Reading a Nanobody Interface on a PPC Domain-Containing Protein

A surface crowded with charges is awkward to bind, because water already serves it well and every polar group that a binder buries needs a replacement partner. This site on a PPC domain-containing protein posed that problem, with acidic and basic side chains intermixed beside a glycine-rich stretch of backbone. The binder was a nanobody of 123 residues. All structures and binding effects described here were predicted by computation, and none was measured.

Target sequence: MRYFCAKIRYEMPDKWEMDASHPAEYHAVEAQRGRGFIIRMTTGADVFLALQEFAKDHDIRFAKIHAAFMGGLQPARFLVWAPDTRNRDNWHNEEPMTVHNLSMVLSMSGIIHPRPVKGGGEEPFPAIHFVTGGAWNVPTIGGHLLDGSIVKGVVEVFVTEILGIDVLYPEGAVIDPHAEEFPENWYKTIK

Starting nanobody: EVQLVESGGGLVQPGRSLTLSCAASGFTFEYVAMGWYRQAPGKQRELVAAIGFKKTNYADSVKGRFTISRDNAKNSIYLQMNSLRPEDTALYYCAKSNRSSISALIEEENLYWGQGTQVTVSS

The predicted pose of the binder on its target:
Amino acid sequence: MRYFCAKIRYEMPDKWEMDASHPAEYHAVEAQRGRGFIIRMTTGADVFLALQEFAKDHDIRFAKIHAAFMGGLQPARFLVWAPDTRNRDNWHNEEPMTVHNLSMVLSMSGIIHPRPVKGGGEEPFPAIHFVTGGAWNVPTIGGHLLDGSIVKGVVEVFVTEILGIDVLYPEGAVIDPHAEEFPENWYKTIK
Amino acid sequence: EVQLVESGGGLVQPGRSLTLSCAASGFTFEYVAMGWYRQAPGKQRELVAAIGFKKTNYADSVKGRFTISRDNAKNSIYLQMNSLRPEDTALYYCAKSNRSSISALIEEENLYWGQGTQVTVSS
């Protein structure tokens, strides 16, 4: 490896060129901030369930989750994407992974959003991605946090309530990571 | 089919108490904010009380006298009305939102209504 890399000739490009096949395209929706919270979870708390219960207690429909004090999880349960074995350009959720050893949470971020339920109505759903590691014999790893991720010590997050928007659920409201296209926007401004 | 059936209305003397009930069917009851509205003769319909998963909201005119509650096992909401006054006389409607937040009731967003139950408070 080292000897192979030492033979690589480096050249500074005369100028960079944009690839026109990758446009600078975006869609945006204006929203307003509501109430702010700091939420402390201690040993034994399930991060997903605690945040879901918090949202129910305070009538939170939509919110941003920001990492604050990041202690440990034991265990941590999460999903990762894996390539489809039949078509490597497709992705699917892998079976849940579990880190059984105590690990330090390095980062956590996500949202609380209203998820429709069969038969009408909705529930608050914490959709969180995180990274864990920072302990001996635990590699840096993470993904989509699942229930069953249990606090060891303290985990604190800030939550910012988001107002003035609604969530658009297109027909077939399940997000398919294998889809060739995603909707242009999941949100709209209200009032 | 969504159905909301109110009951418990009647004629009562001032200072007395009454409990309204609303039995719901045709939707996943636990995940929907519910409420009580009332309309007195010649007046606009007004929100009396709302309940989400746990959060409640009350009109200022009934705060401290009325209590909204829900029983998800019975698919029902209730309005306990204490210290009734003649100005509480109205047709009381059960209302269903399509959202879990009580804001849908406060803002009258796409509500489904029952037929109402009459409460008359007079001496």

Numbering runs sequentially along each chain and follows no antibody scheme. In the starting model, the binder's CDR1 loop lay along target residues Val117 to Glu123, CDR2 met the helix bearing Lys56 and Asp57, and CDR3 reached Asp59, Arg61, Glu122 and Asp166. Each step was built on the current lead, initially this design, and compared with it.

In the first step, the binder carried leucine in place of Phe53 and glutamine in place of Ser100, and its predicted association with the target was disfavored. Phe53, in CDR2, had rested against the target's Lys56, Glu123 and Pro124, while Ser100, in CDR3, had hydrogen-bonded to target Glu122 through both backbone and side chain. The variant could not be placed reliably, and neither mutation could be blamed alone.

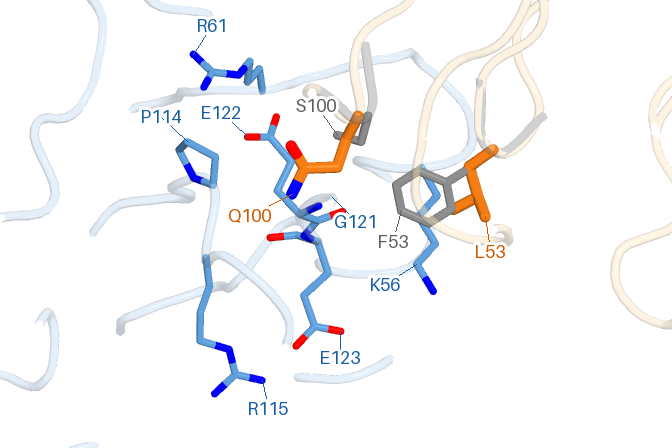
Leucine in place of Phe53 and glutamine in place of Ser100, laid onto the earlier pose near target Lys56, Glu122 and Glu123, with old side chains gray, new ones orange and target residues blue. In every panel, a dashed line is a polar contact in that particular model; the text follows the consensus of the predictions, so the two can differ.

With threonine in place of Tyr31, the expected result was a loss of binding. This CDR1 tyrosine had spread over the target's Val117, Gly121, Glu122 and Glu123 and shared a backbone hydrogen bond with Glu122. No trustworthy arrangement emerged for the variant, but a short, branched side chain probably could not cover what the ring had covered.

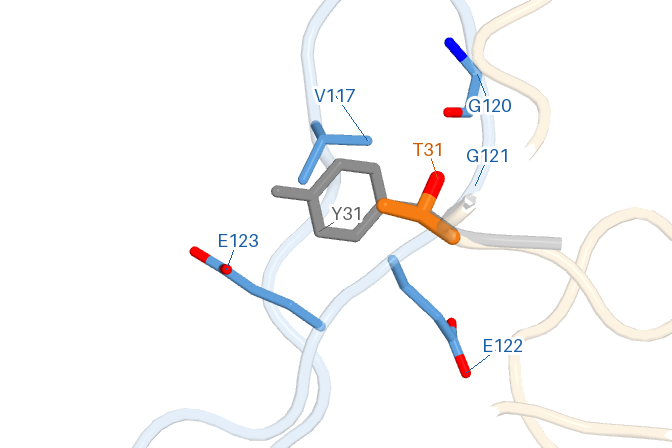
Threonine in place of Tyr31, overlaid on the earlier pose beside target Val117 and Gly120 to Glu123.

When asparagine stood in place of Thr28 and glycine in place of Tyr31, modelled recognition of the target deteriorated. Thr28, also in CDR1, had hydrogen-bonded to the backbone of target Lys118 and Gly119. The new contacts were uncertain. Losing the tyrosine ring was a plausible cause, given the previous step, although the asparagine's share remained unknown.

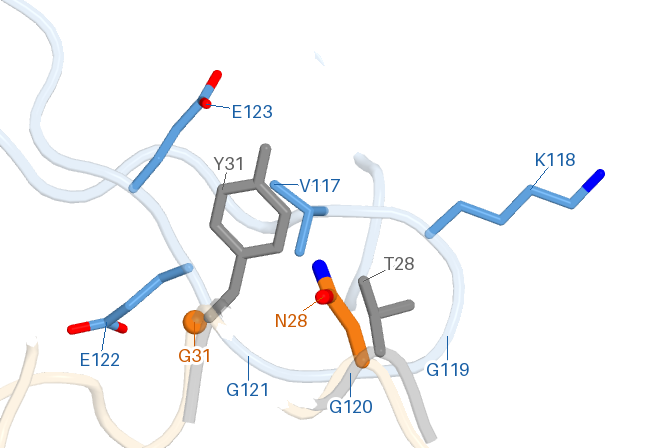
Asparagine in place of Thr28 and glycine in place of Tyr31, along target Val117 to Glu123.

Next came tyrosine in place of Phe53, which worsened predicted binding. The mutation added only a hydroxyl to the ring that had lain against target Lys56, Glu123 and Pro124. That group may have been crowded or buried without a partner, but the modelled geometry was too doubtful to tell.

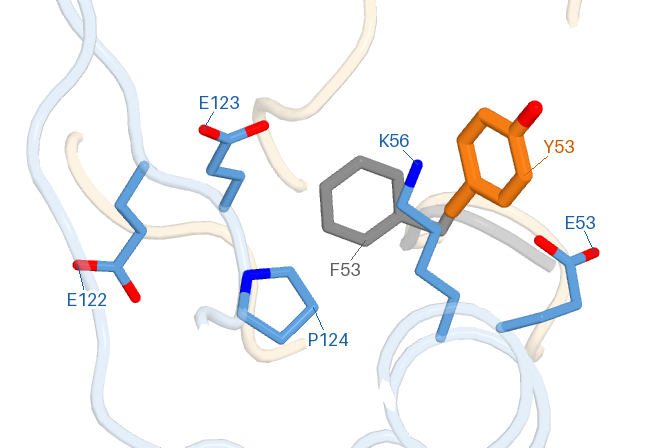
Tyrosine in place of Phe53, superimposed on the earlier pose near target Lys56, Glu123 and Pro124.

Computationally, the binder carrying asparagine in place of Arg99 bound less favorably than the current lead. This CDR3 arginine had formed a salt bridge with target Asp166 and leaned on Arg61 and Glu122, despite sharing Arg61's positive charge. Asparagine's position was unresolved, but a short, neutral amide presumably offered neither the reach nor the charge.

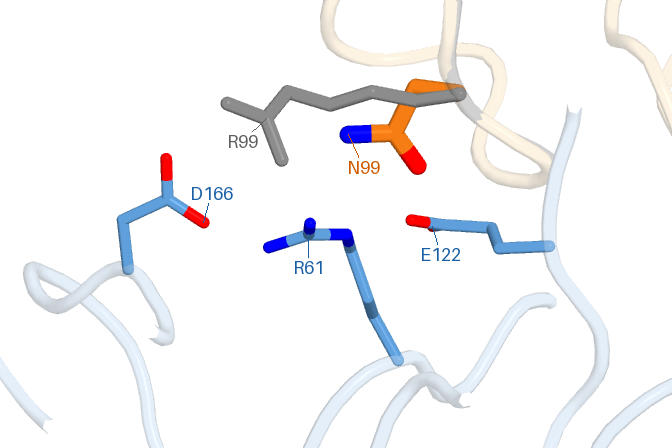
Asparagine in place of Arg99, set onto the earlier pose among target Arg61, Glu122 and Asp166.

For tyrosine in place of Phe27 together with alanine in place of Lys54, computed affinity declined. Phe27, in CDR1, had only grazed target Gly119, whereas Lys54, in CDR2, had formed salt bridges with Glu53 and Asp57 on the target's helix. Removing that positive charge seemed the likelier cause, though the mutations were not separated and the variant gave no dependable structure.

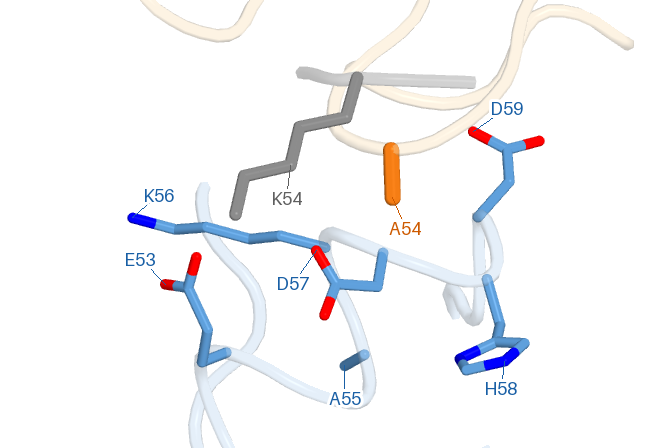
Alanine in place of Lys54, laid onto the earlier pose beside target Glu53, Lys56 and Asp57.

For the binder carrying threonine in place of Ser101, predicted association was favored over the current lead. The CDR3 serine had hydrogen-bonded to target Asp59, while threonine instead packed against both Asp59 and Arg61. Its extra methyl group may have supplied contact worth more than a hydrogen bond for which water competes. This variant became the current lead.

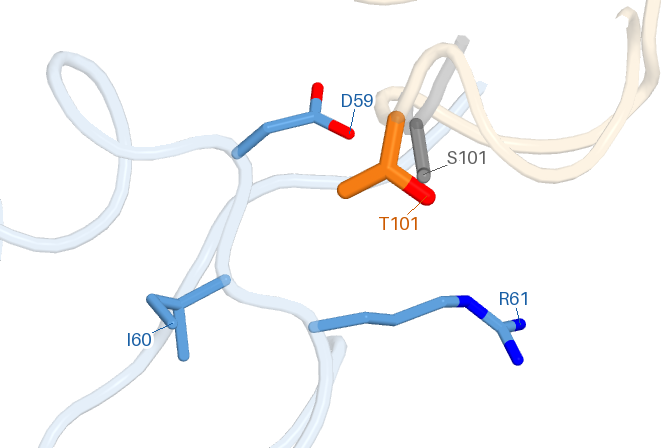
Threonine in place of Ser101, beside target Asp59, Ile60 and Arg61.

Once the binder took on serine in place of Phe53, the result was a large predicted loss of binding. The model could not settle where the variant sat. A small polar residue was probably a poor substitute for a ring lying on target Pro124 and the side chains of Lys56 and Glu123, whose carbon stems offer nonpolar surface despite their charged tips.

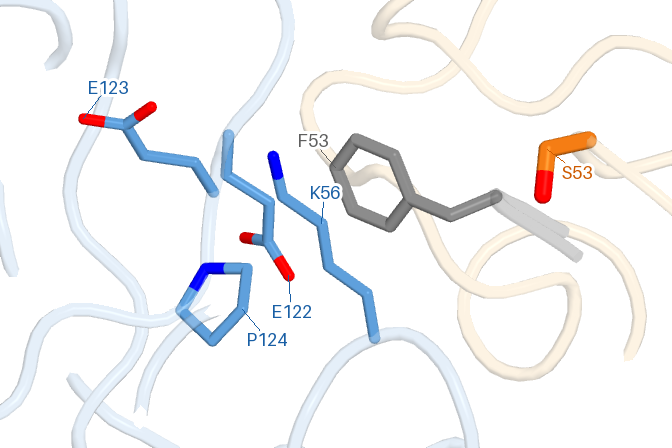
Serine in place of Phe53, near target Lys56, Glu123 and Pro124.

With tyrosine in place of Phe27 and arginine in place of Phe53, computed recognition deteriorated sharply. No credible contacts could be assigned in place of the light touch on target Gly119 or the ring packing around Pro124. Arginine may have brought an unwelcome positive charge toward target Lys56, but a contribution from binder position 27 could not be excluded.

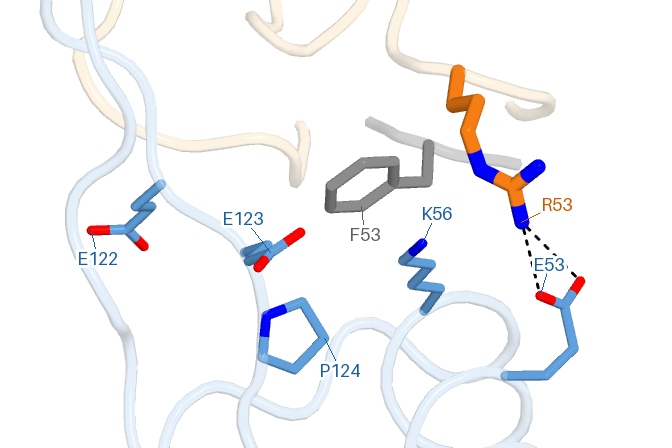
Arginine in place of Phe53, near target Glu53, Lys56, Glu123 and Pro124.

Then came threonine in place of Ile102, which improved predicted binding. The CDR3 isoleucine had engaged target Asp59 only through a backbone hydrogen bond. Threonine kept that bond, added another from its side chain and packed against the same aspartate. A hydroxyl evidently suited the neighboring carboxylate better than hydrocarbon did, and the mutation joined Thr101 in the current lead.

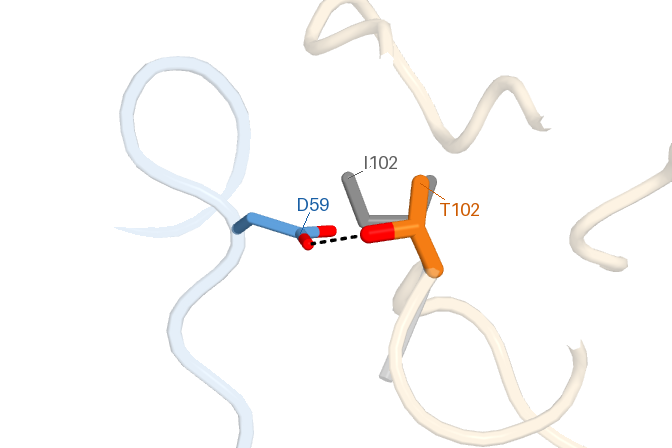
Threonine in place of Ile102, beside target Asp59.

In the calculations, the binder carrying isoleucine in place of Ser100 bound far less favorably than the current lead. Serine had nestled against target Glu122, hydrogen-bonding through backbone and hydroxyl. Isoleucine has no hydroxyl, and its branched bulk may have prevented that close approach, although its placement remained uncertain.

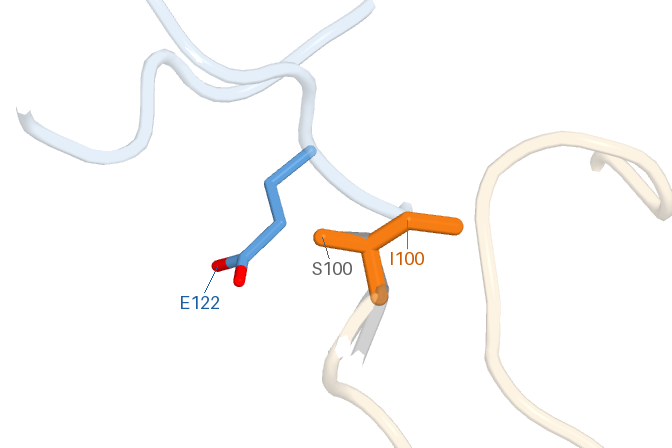
Isoleucine in place of Ser100, beside target Glu122.

For valine in place of Lys55 together with histidine in place of Asn98, predicted affinity rose. In CDR2, lysine had touched target Asp59, and valine lay against both His58 and Asp59. In CDR3, histidine merely brushed target Gly121 and Glu122, as asparagine had. Elsewhere, binder Thr28 settled against target Gly119 and moved its hydrogen bond from the backbone of Lys118 to that of Gly120. The valine packing and this shift may both have helped, but neither mutation could be credited alone. Both were carried forward.

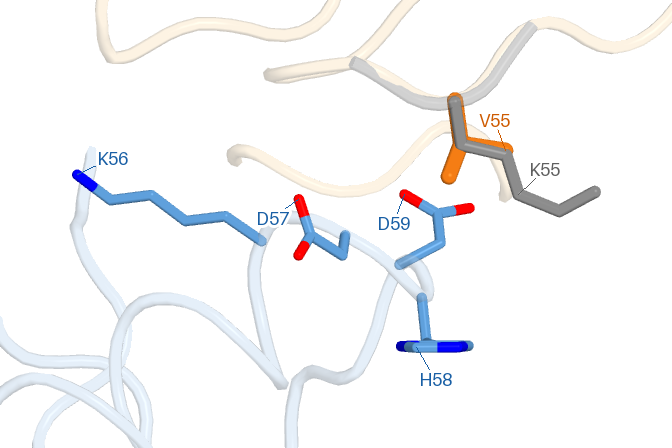
Valine in place of Lys55, along target Lys56 to Asp59.

For the binder carrying alanine in place of Arg99, modelled association was disfavored relative to the current lead. Alanine still touched target Arg61 but lost the Glu122 contact and the Asp166 salt bridge. Binder Thr101 gained contact with target Ile60, while Thr28 regained its bond to target Lys118 and ceased packing against Gly119. As with asparagine, relieving the repulsion near Arg61 apparently did not repay what arginine had provided.

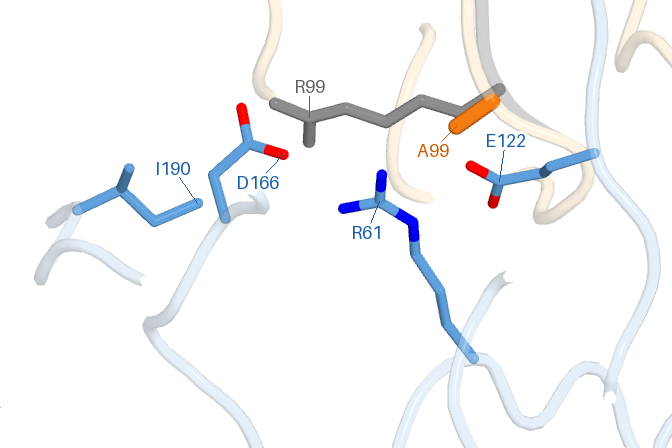
Alanine in place of Arg99, among target Arg61, Glu122, Asp166 and Ile190.

When the binder took on leucine in place of Phe53 and tyrosine in place of Thr101, the expected result was a large loss of binding. Leucine retained only the contact with target Lys56. Tyrosine left target Asp59, hydrogen-bonded to the Ile60 backbone and stretched across Ile60, Arg61 and Glu122 to Pro124. Binder Lys54 and Arg99 also gained contacts, though Arg99 stopped leaning on target Arg61. Meanwhile, binder Thr28 and Tyr31 lost their hydrogen bonds to the target backbone at Gly120 and Glu122. The new contacts perhaps came at the expense of CDR1's fit, with each mutation's share unresolved.

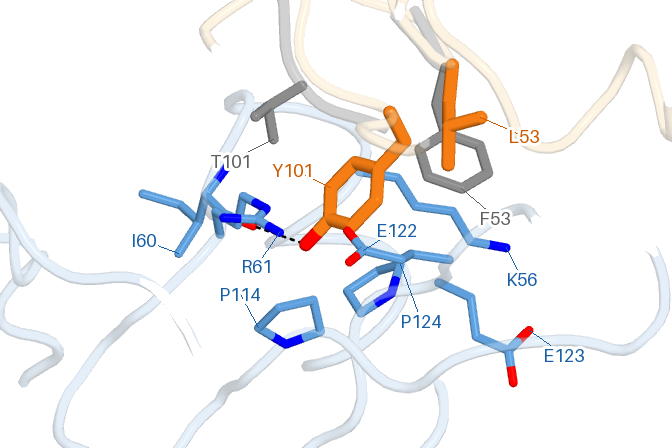
Tyrosine in place of Thr101 and leucine in place of Phe53, near target Lys56, Ile60, Arg61 and Glu122 to Pro124.

With tryptophan in place of Thr28, predicted recognition deteriorated. Tryptophan kept the backbone hydrogen bond with target Gly119 and lay against Lys118 and Gly119, but the bond to the Gly120 backbone disappeared. This turn seemed better served by a small hydroxyl-bearing residue than by a broad ring.

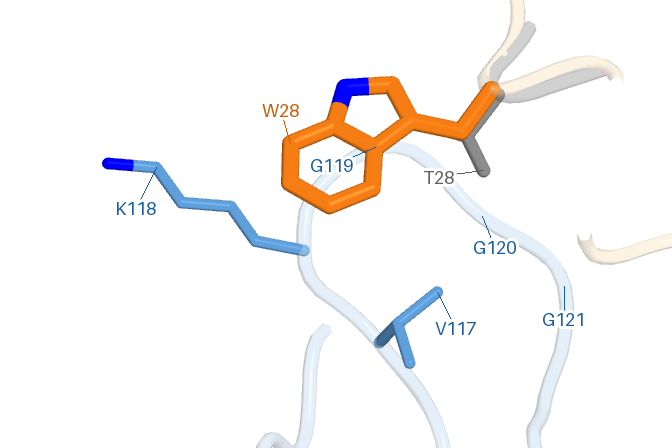
Tryptophan in place of Thr28, beside target Lys118, Gly119 and Gly120.

The best design overall carried valine in place of Lys55, histidine in place of Asn98, and threonine in place of both Ser101 and Ile102. Its predicted binding ranked far above that of the start, and its interface was modelled with moderate confidence.

Final nanobody: EVQLVESGGGLVQPGRSLTLSCAASGFTFEYVAMGWYRQAPGKQRELVAAIGFKVTNYADSVKGRFTISRDNAKNSIYLQMNSLRPEDTALYYCAKSHRSTTSALIEEENLYWGQGTQVTVSS

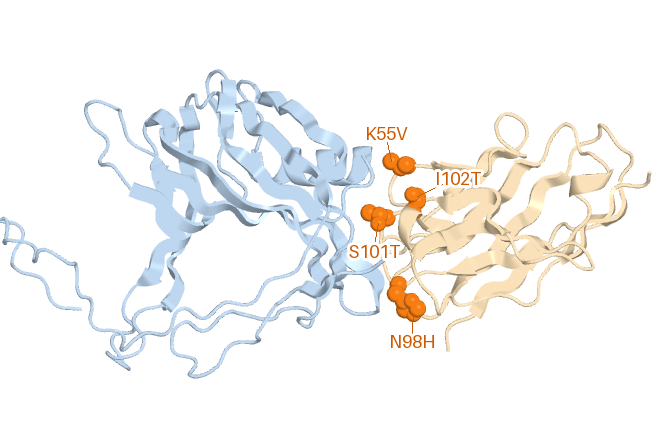
The whole final complex, with the target pale blue, the binder pale orange and side chains that differ from the start as orange spheres.

Taken together, the predictions favored a binder with rings at two positions: Tyr31 across the target's glycine-rich stretch, and Phe53 against target Lys56, Glu123 and Pro124. They favored long, positive side chains where acidic partners were within reach, with Arg99 facing target Asp166 and, on less direct evidence, Lys54 facing target Glu53 and Asp57.

Elsewhere, they preferred small hydroxyl-bearing residues: Thr28 on the target backbone, Ser100 against target Glu122, and Thr101 and Thr102 around target Asp59. Ser100 lacked its side-chain hydrogen bond in the final model, so its size may have mattered most. Compact Val55 beside target His58 was supported only in company with binder His98. The predictions argued against removing or altering either ring, shortening the salt-bridging side chains, or adding bulk at binder positions 28 and 100, and possibly at 101 beyond the size of threonine.